Side-chain replacements in a nanobody against a Diploscapter pachys protein

The target is the cytosolic fatty-acid binding proteins domain-containing protein from Diploscapter pachys.

Target sequence: MSPIDQFLGKWQLETHDNFENYMKELDVGIITRKGALASMALKPTLEISQKGDKYEFASKSTFKNSAIQFHLGEEFDEVALDGRNVKTKIVLEGDKLVQTQAHTKEGEKDTVLTRWVEGGNKLILIWKCGSVQSTWTFTKI

Starting nanobody, numbered sequentially rather than by an antibody scheme: EVQLVESGGGLVQAGGSLRLSCVASGILTDDQIMAWYRQPPGNERDWVATIVGKIRLDADSVKGRFTVSRDNAKNTLYLQMNSLEPEDTATYYCWDFFGKIWGQGTLVTVSS

Here is the predicted structure of the unmutated complex.
Amino acid sequence: MSPIDQFLGKWQLETHDNFENYMKELDVGIITRKGALASMALKPTLEISQKGDKYEFASKSTFKNSAIQFHLGEEFDEVALDGRNVKTKIVLEGDKLVQTQAHTKEGEKDTVLTRWVEGGNKLILIWKCGSVQSTWTFTKI
Amino acid sequence: EVQLVESGGGLVQAGGSLRLSCVASGILTDDQIMAWYRQPPGNERDWVATIVGKIRLDADSVKGRFTVSRDNAKNTLYLQMNSLEPEDTATYYCWDFFGKIWGQGTLVTVSS
């Protein structure tokens, strides 16, 4: 069984911390930050699925719906949640999915999203920008 | 088109209370993200409180003193302000996040 199989399925956001400071580090304005936080209180969902050798992350929230499709280890273009146009690569490092987002515009910052599963039913997501981290915890549904 | 009209502002002594109302011209539902912001004289608008469904979020500076609420039957958003301080002096605005619509504001002046 591949380590990535534990990620497949539907996940619902249960808790989050420090995400406003993560958004501030990325220069997101106050009105957008407060709207995003309010939308997170409605417990958005993430569906992770596999179609052949491609994977899909489909996020649904009142703030933003998005889907990305990718092969592990291959760079692709992504519009990050905060609005940056980034070059993204997602790799499996042990039991963790590591998503690197490299900026494409002068003055913007790079970010790293790290995901892992605990006990088969909890998905942890760490958002990192420089020294600022935010933790999201999802529950399998 | 939804319009938002705030009322209930005025002059109040420190320690006092006011209740602000924001009446929407359209139907309010629990899915809307509604908020109060305030703009102190000479300063930028700052966030006060948000309501979505039954969930309330509020700024640390007003926590325990201000309560946001909504009455969908009356298409009205409220802000109950207790234990007012001079630093609460500002024009208070109602905001509809998805509609991208501000009200015209209501002035609250808190005297020492």
């Amino acid at each position: 069984m591949s380590p990535i199989d534990q990620f497949l399925g539907k996940w619902q956001l249960e808790t989050h911390d420090n995400f406003e400071n993560y958004m501030k580090e990325l220069d997101v304005g106050i009105i957008t930050r407060k709207g995003a936080l309010a939308s997170m209180a409605l417990k958005p969902t993430l569906e992770i699925s596999q179609k052949g050798d491609k994977y899909e992350f489909a996020s649904k929230s009142t703030f933003k719906n998005s889907a990305i499709q990718f092969h592990l280890g291959e760079e692709f273009d992504e519009v990050a949640l905060d609005g940056r146009n980034v070059k993204t690569k997602i790799v499996l490092e042990g039991d963790k999915l590591v998503q690197t987002q490299a900026h494409t515009k002068e003055g913007e910052k790079d970010t790293v999203l790290t995901r892992w599963v605990e006990g088969g039913n909890k998905l942890i997501l760490i958002w990192k920008c420089g020294s600022v981290q935010s933790t999201w915890t999802f529950t399998k549904i | 088109e939804v319009q938002l009209v705030e009322s209930g502002g005025g002059l109040v002594q420190a320690g006092g209370s006011l209740r602000l109302s924001c009446v929407a011209s359209g139907i309010l539902t629990d899915d809307q993200i509604m908020a109060w912001y305030r703009q102190p004289p000479g300063n930028e608008r700052d966030w006060v409180a948000t309501i979505v469904g039954k969930i309330r979020l509020d700024a640390d500076s007003v926590k325990g003193r201000f309560t946001v609420s909504r009455d969908n039957a009356k298409n009205t958003l409220y802000l109950q302000m207790n234990s007012l301080e001079p630093e609460d002096t500002a024009t208070y605005y109602c905001w509809d996040f998805f509609g991208k619509i501000w009200g015209q504001g209501t002035l609250v002046t808190v005297s020492s």

Nothing here has been measured; every structure and outcome is a computed prediction.

Is the F97M+F98L mutant predicted to bind better than the starting nanobody, worse, or the same? Worse, so the start remains the running best. In the binder's CDR3 loop, F97 rests against target I31, G35 and F63, and F98 against target T62. M97 keeps only G35, while L98 moves to F63. Elsewhere, binder W47 gains target I30 and binder V52 loses target A38. Giving up two broad aromatic rings may be the cost, though this pair cannot show which matters more.

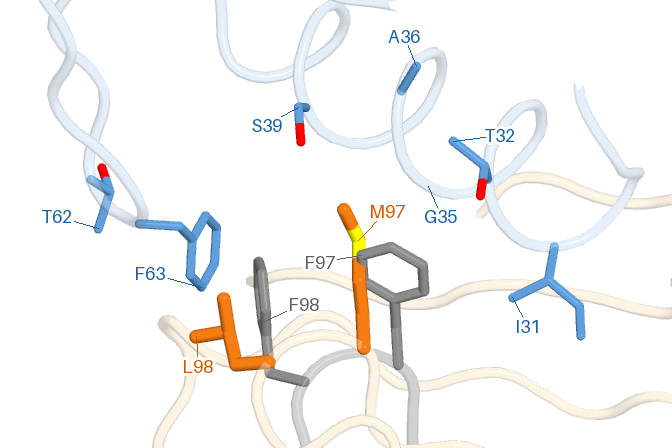
F97M+F98L, with old side chains in gray, new ones in orange, and target residues including I31, G35, T62 and F63 in blue. In every panel, a dashed line is a polar contact in that particular model; only those that persist from model to model count as bonds in the text.

After F98L alone, is the binder expected to attach better than before? No, less well. Binder F98 lies against T62 in a target loop, whereas leucine only grazes the neighboring F63. The smaller, branched side chain seems to surrender one contact without securing another.

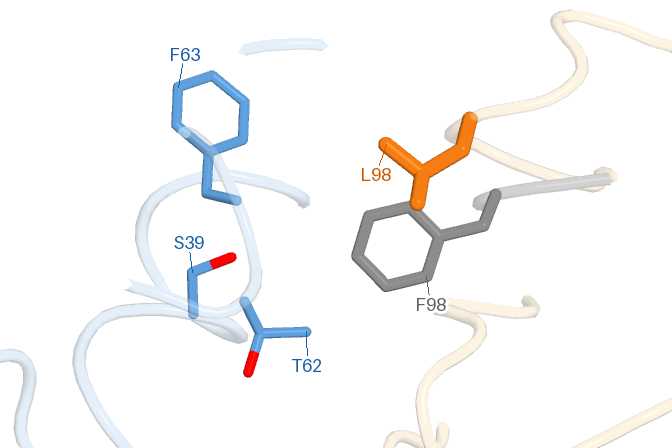
F98L beside target S39, T62 and F63.

Following F97Q, how does modelled binding compare with the running best? It is far worse. The mutant has no reliable placement on the target, so its contacts cannot be read. The replacement puts a polar amide where a ring covered target I31, G35 and F63, and losing that cover may contribute.

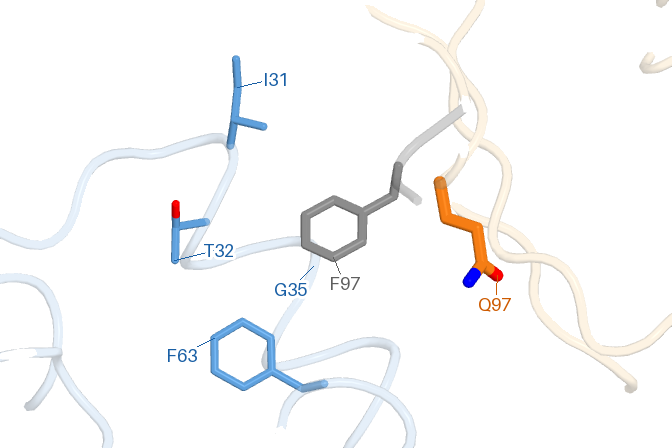
F97Q laid onto the earlier design's pose, with target I31, G35 and F63.

Is F97E a predicted gain or loss for binding? Seemingly neither, and the running best stays. Binder E97 keeps target G35 and F63 but loses I31. Meanwhile, in CDR1, binder D31 gains packing and a hydrogen bond with target T62, and binder I33 reaches target F63. These additions may offset the loss, but the contacts do not explain why glutamate fares so differently from the similarly shaped glutamine.

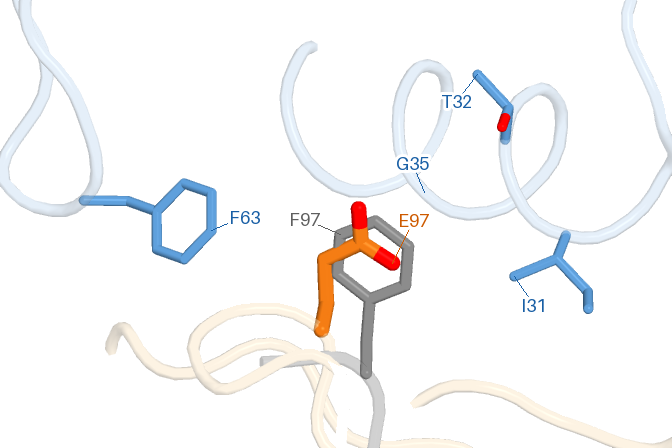
F97E beside target I31, T32, G35 and F63.

What does I33M+F97Y do to predicted target engagement? It probably strengthens it, and this mutant becomes the running best. Binder I33 touched only target A38; the longer, flexible methionine reaches G35, A38 and S39 on the target's helix, plus F63. Binder Y97 retains the phenylalanine's contacts and adds hydrogen bonds to the backbone of target I31 and G35, although binder V52 loses target A38. Both wider packing and the new hydroxyl plausibly help, and neither replacement can take sole credit.

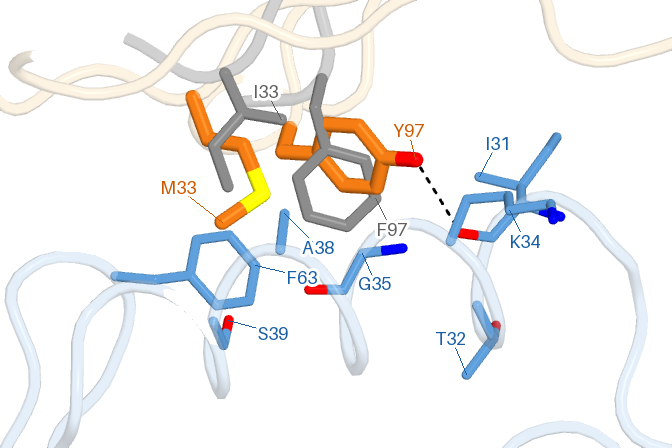
I33M+F97Y among target I31, G35, A38, S39 and F63.

Is I55V+Y97E better, worse, or the same as the running best in computed binding? Far worse, with no dependable bound arrangement. Binder I55, in CDR2, only brushed target A41 and L42, whereas Y97 supplied both ring packing and backbone hydrogen bonds. That makes the tyrosine the likelier loss, though it is not isolated here. Glutamate's earlier draw came against a different design.

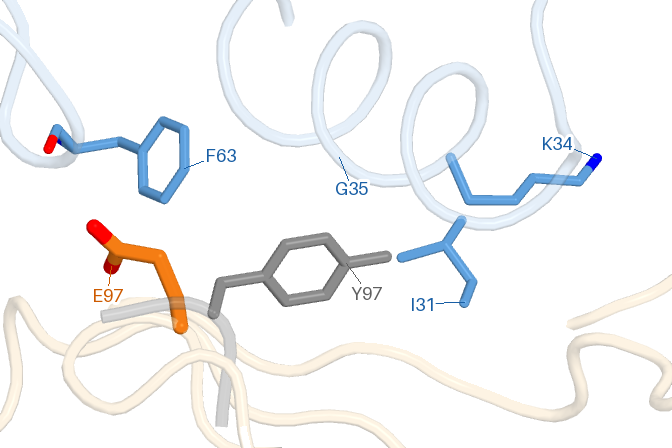
Y97E laid onto the earlier pose, with target I31, K34, G35 and F63.

After M33V+L57R, is the binder predicted to attach better? No, far less well, and its position on the target is uncertain. Valine probably lacks the reach of binder M33 across target G35, A38, S39 and F63. In CDR2, arginine brings a long, charged side chain to where L57 met the small, nonpolar target residues A38 and A41. Either replacement could be responsible.

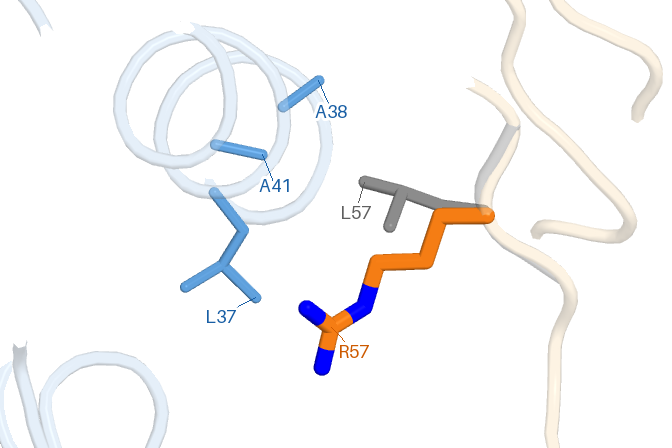
L57R laid onto the earlier pose, with target L37, A38 and A41.

Following M33Y+I55V, how does the binder compare with the running best? It is predicted to bind worse. Binder Y33 keeps target A38, S39 and F63 but trades G35 for L42. Binder V55 settles against target L42, where isoleucine only skimmed A41 and L42. A rigid ring may follow the helix surface near the glycine less well than methionine does, although the two replacements are not separated.

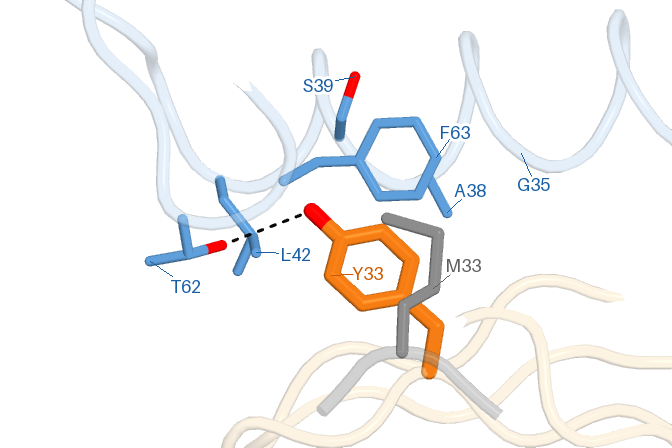
M33Y among target G35, A38, S39, L42 and F63.

Is D31S+L57F a gain or a loss for modelled binding? Seemingly a large loss, leaving no trustworthy complex to inspect. Binder D31 had only a glancing contact with target T62, while binder L57 sat against target A38 and A41. A bulkier ring could crowd those alanines, but this mutant alone cannot clear the serine.

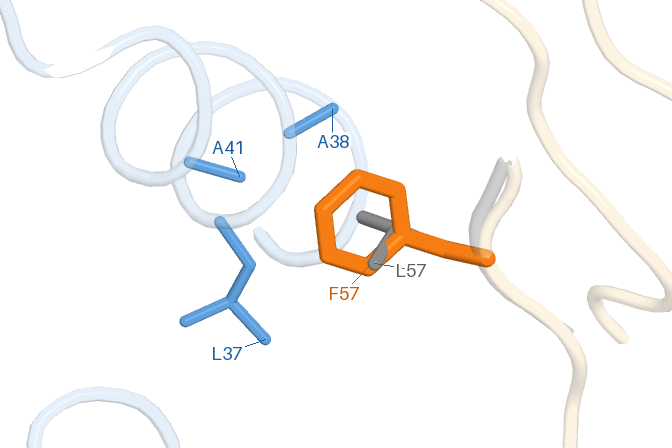
L57F overlaid on the earlier pose, with target L37, A38 and A41.

What is the expected consequence of W95K for target engagement? Probably much weaker engagement, with no clear docking position. Binder W95, in CDR3, lays its large ring against target I31, which framework residues Y37 and W102 also contact. Lysine is narrow and charged, so it likely breaks up the aromatic cluster around this hydrophobic target side chain.

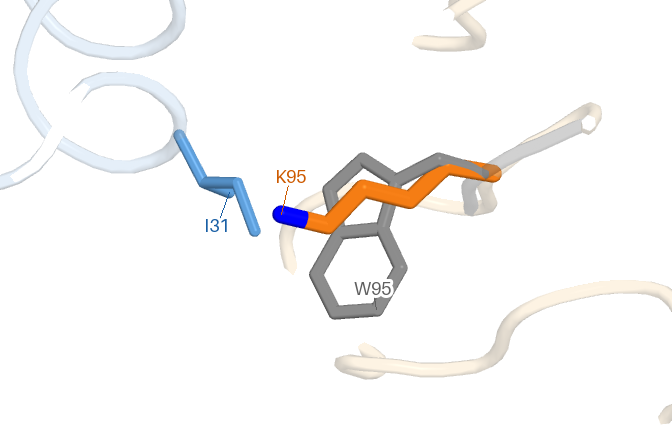
W95K laid onto the earlier pose, with target I31.

Is Y97V predicted to be better, worse, or the same for binding? Far worse, and the binder cannot be placed with confidence. Valine is hydrophobic, but it is short and has no hydroxyl to bond with the backbone of target I31 and G35. It probably also cannot span the distance from those residues to target F63 as tyrosine does.

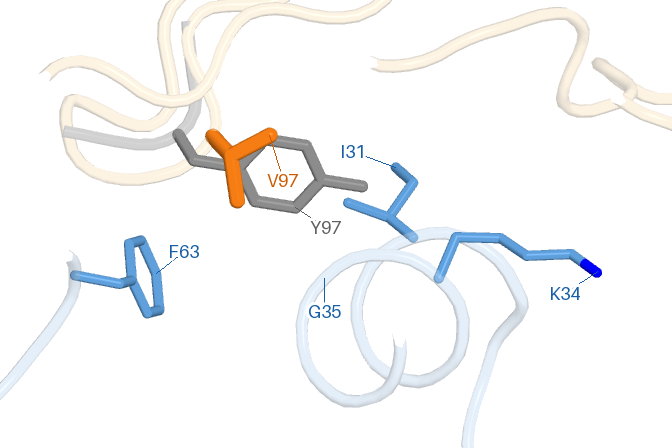
Y97V overlaid on the earlier pose, with target I31, K34, G35 and F63.

After D31S alone, is the binder expected to attach better? No, about as before, and the replacement is not kept. Binder D31 grazes target T62, and serine grazes T62 and F63, so the negative charge appears to matter little here. This points to L57F as the likely source of the loss in D31S+L57F.

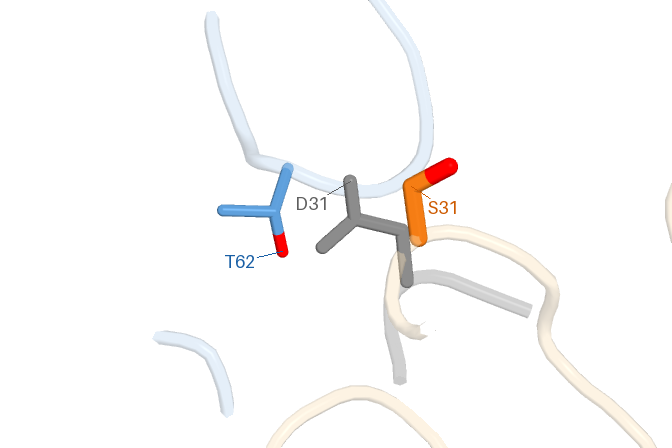
D31S beside target T62.

Following V52Y+F98Y, how does computed binding compare with the running best? It is far worse, and no convincing complex emerges. In the running best, binder V52 in CDR2 meets target L42, and binder F98 meets target F63. Tyrosine adds considerable bulk at the first position and a polar hydroxyl at both. Crowding at 52 is plausible, but neither replacement is tested alone.

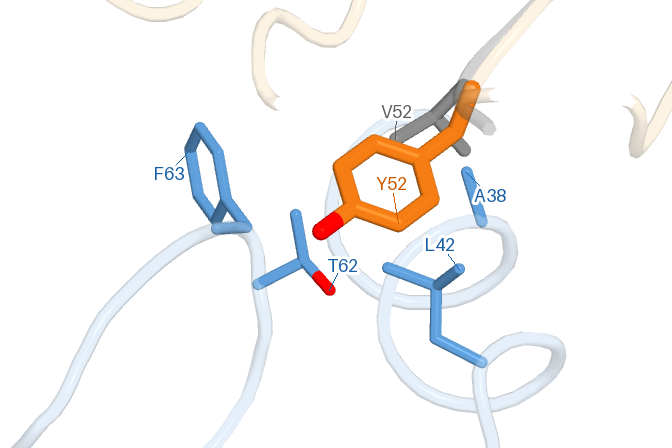
V52Y laid onto the earlier pose, with target A38, L42, T62 and F63.

Would you expect L57F+W95I to be a gain or a loss? The prediction is a large loss, with no reliable binding position. Binder L57 again gives way to a ring beside target A38 and A41, while isoleucine offers target I31 much less surface than W95 did. Since L57F is already suspect, this mutant does not establish whether isoleucine alone would be tolerated at 95.

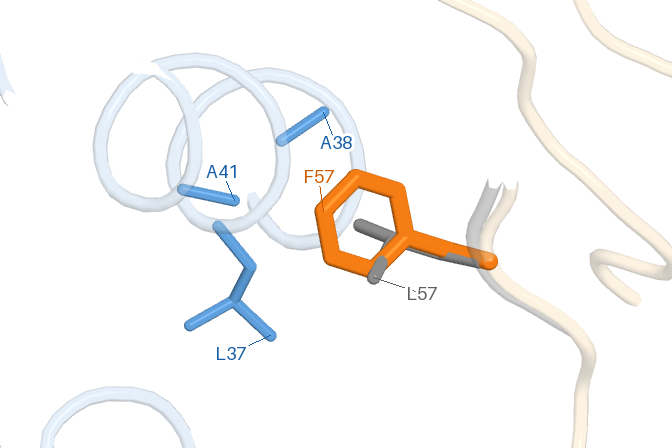
L57F superimposed on the earlier pose, with target L37, A38 and A41.

How should Y97G affect target engagement? Much weaker engagement is predicted, and the binder's placement is unresolved. Glycine removes the entire side chain that touched target I31, G35 and F63 and hydrogen-bonded to the helix backbone. It may also make the binder's CDR3 floppier.

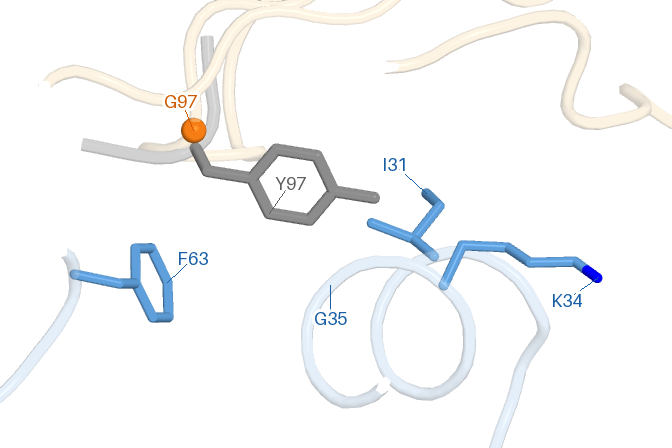
Y97G laid onto the earlier pose, with target I31, K34, G35 and F63.

Is F98N better, worse, or the same as the running best in predicted binding? Better, and it is carried forward with M33 and Y97. Binder F98 and N98 both lie against target F63, so the contacts do not explain the gain. A compact polar group may suit this spot, whereas the nonpolar leucine fared worse in the starting design.

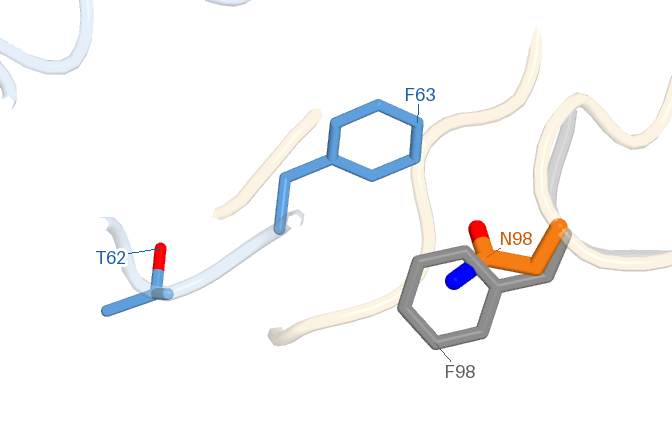
F98N beside target T62 and F63.

After D31S+I55V, is the binder modelled as attaching better than before? Yes, and both replacements join the running best. Binder S31 rests against target T62, where aspartate only brushed T62 and F63. Binder V55 keeps target A41 and adds L42, and binder V52 gains target F63. Two smaller side chains may let the loops settle closer. D31S was neutral alone, but that was before F98N, so the gain cannot be assigned to I55V.

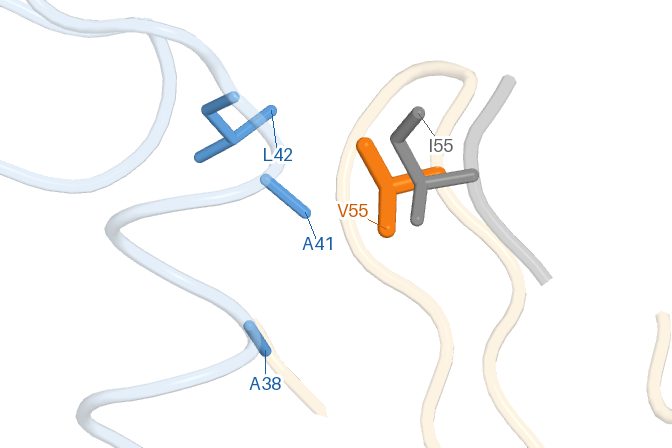
I55V beside target A38, A41 and L42.

Following S31D+M33I, how does the binder compare with the running best? It is predicted to bind far worse, so neither reversion is kept. Binder D31 still contacts target T62, but I33 loses target G35 while keeping A38, S39 and F63. Binder V52 also loses target F63, and binder V55 loses target L42. Given the earlier neutral swap at 31, methionine's lost reach is the likelier cause, though it is not isolated.

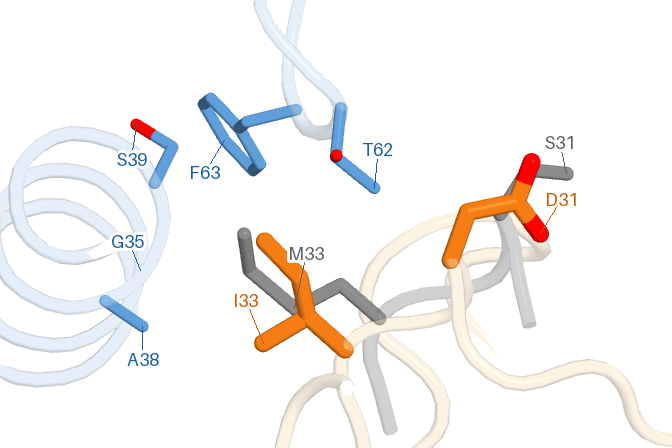
S31D+M33I among target G35, A38, S39, T62 and F63.

The overall best design carries D31S+I33M+I55V+F97Y+F98N. It is predicted to bind far better than the start, with a confidently modelled interface.

Final sequence: EVQLVESGGGLVQAGGSLRLSCVASGILTDSQMMAWYRQPPGNERDWVATIVGKVRLDADSVKGRFTVSRDNAKNTLYLQMNSLEPEDTATYYCWDYNGKIWGQGTLVTVSS

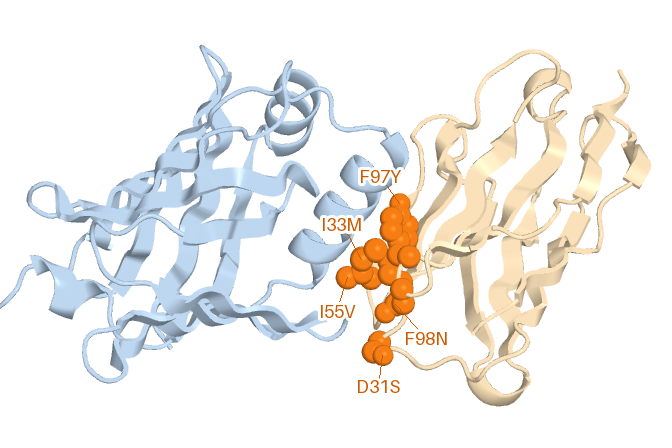
The whole final complex, with the target in pale blue, the binder in pale orange, and side chains that differ from the start as orange spheres.

The predictions favor a binder that covers the target's largely nonpolar helical surface from I30 to L42, together with loop residues T62 and F63. Binder Y37, W95 and W102 surround target I31 with aromatic rings, and binder W47 covers target I30 and K34. At binder position 97, the favored side chain is tyrosine, which combines ring packing with hydrogen bonds to the target backbone. It works alongside a flexible methionine at 33 that reaches target G35, A38, S39 and F63.

Around target A38, A41 and L42, the predictions favor modest aliphatic side chains: binder V52, V55 and L57. Beside the target loop, the best design uses the small, polar S31 and N98, though serine shows no benefit by itself.

The single replacements to avoid on these predictions are lysine at binder position 95, glutamine, valine or glycine at 97, and leucine at 98. Evidence from paired replacements, which is less certain, also argues against rings at 33, 52 or 57, arginine at 57, shorter branched side chains at 33, and exchanging Y97 for glutamate.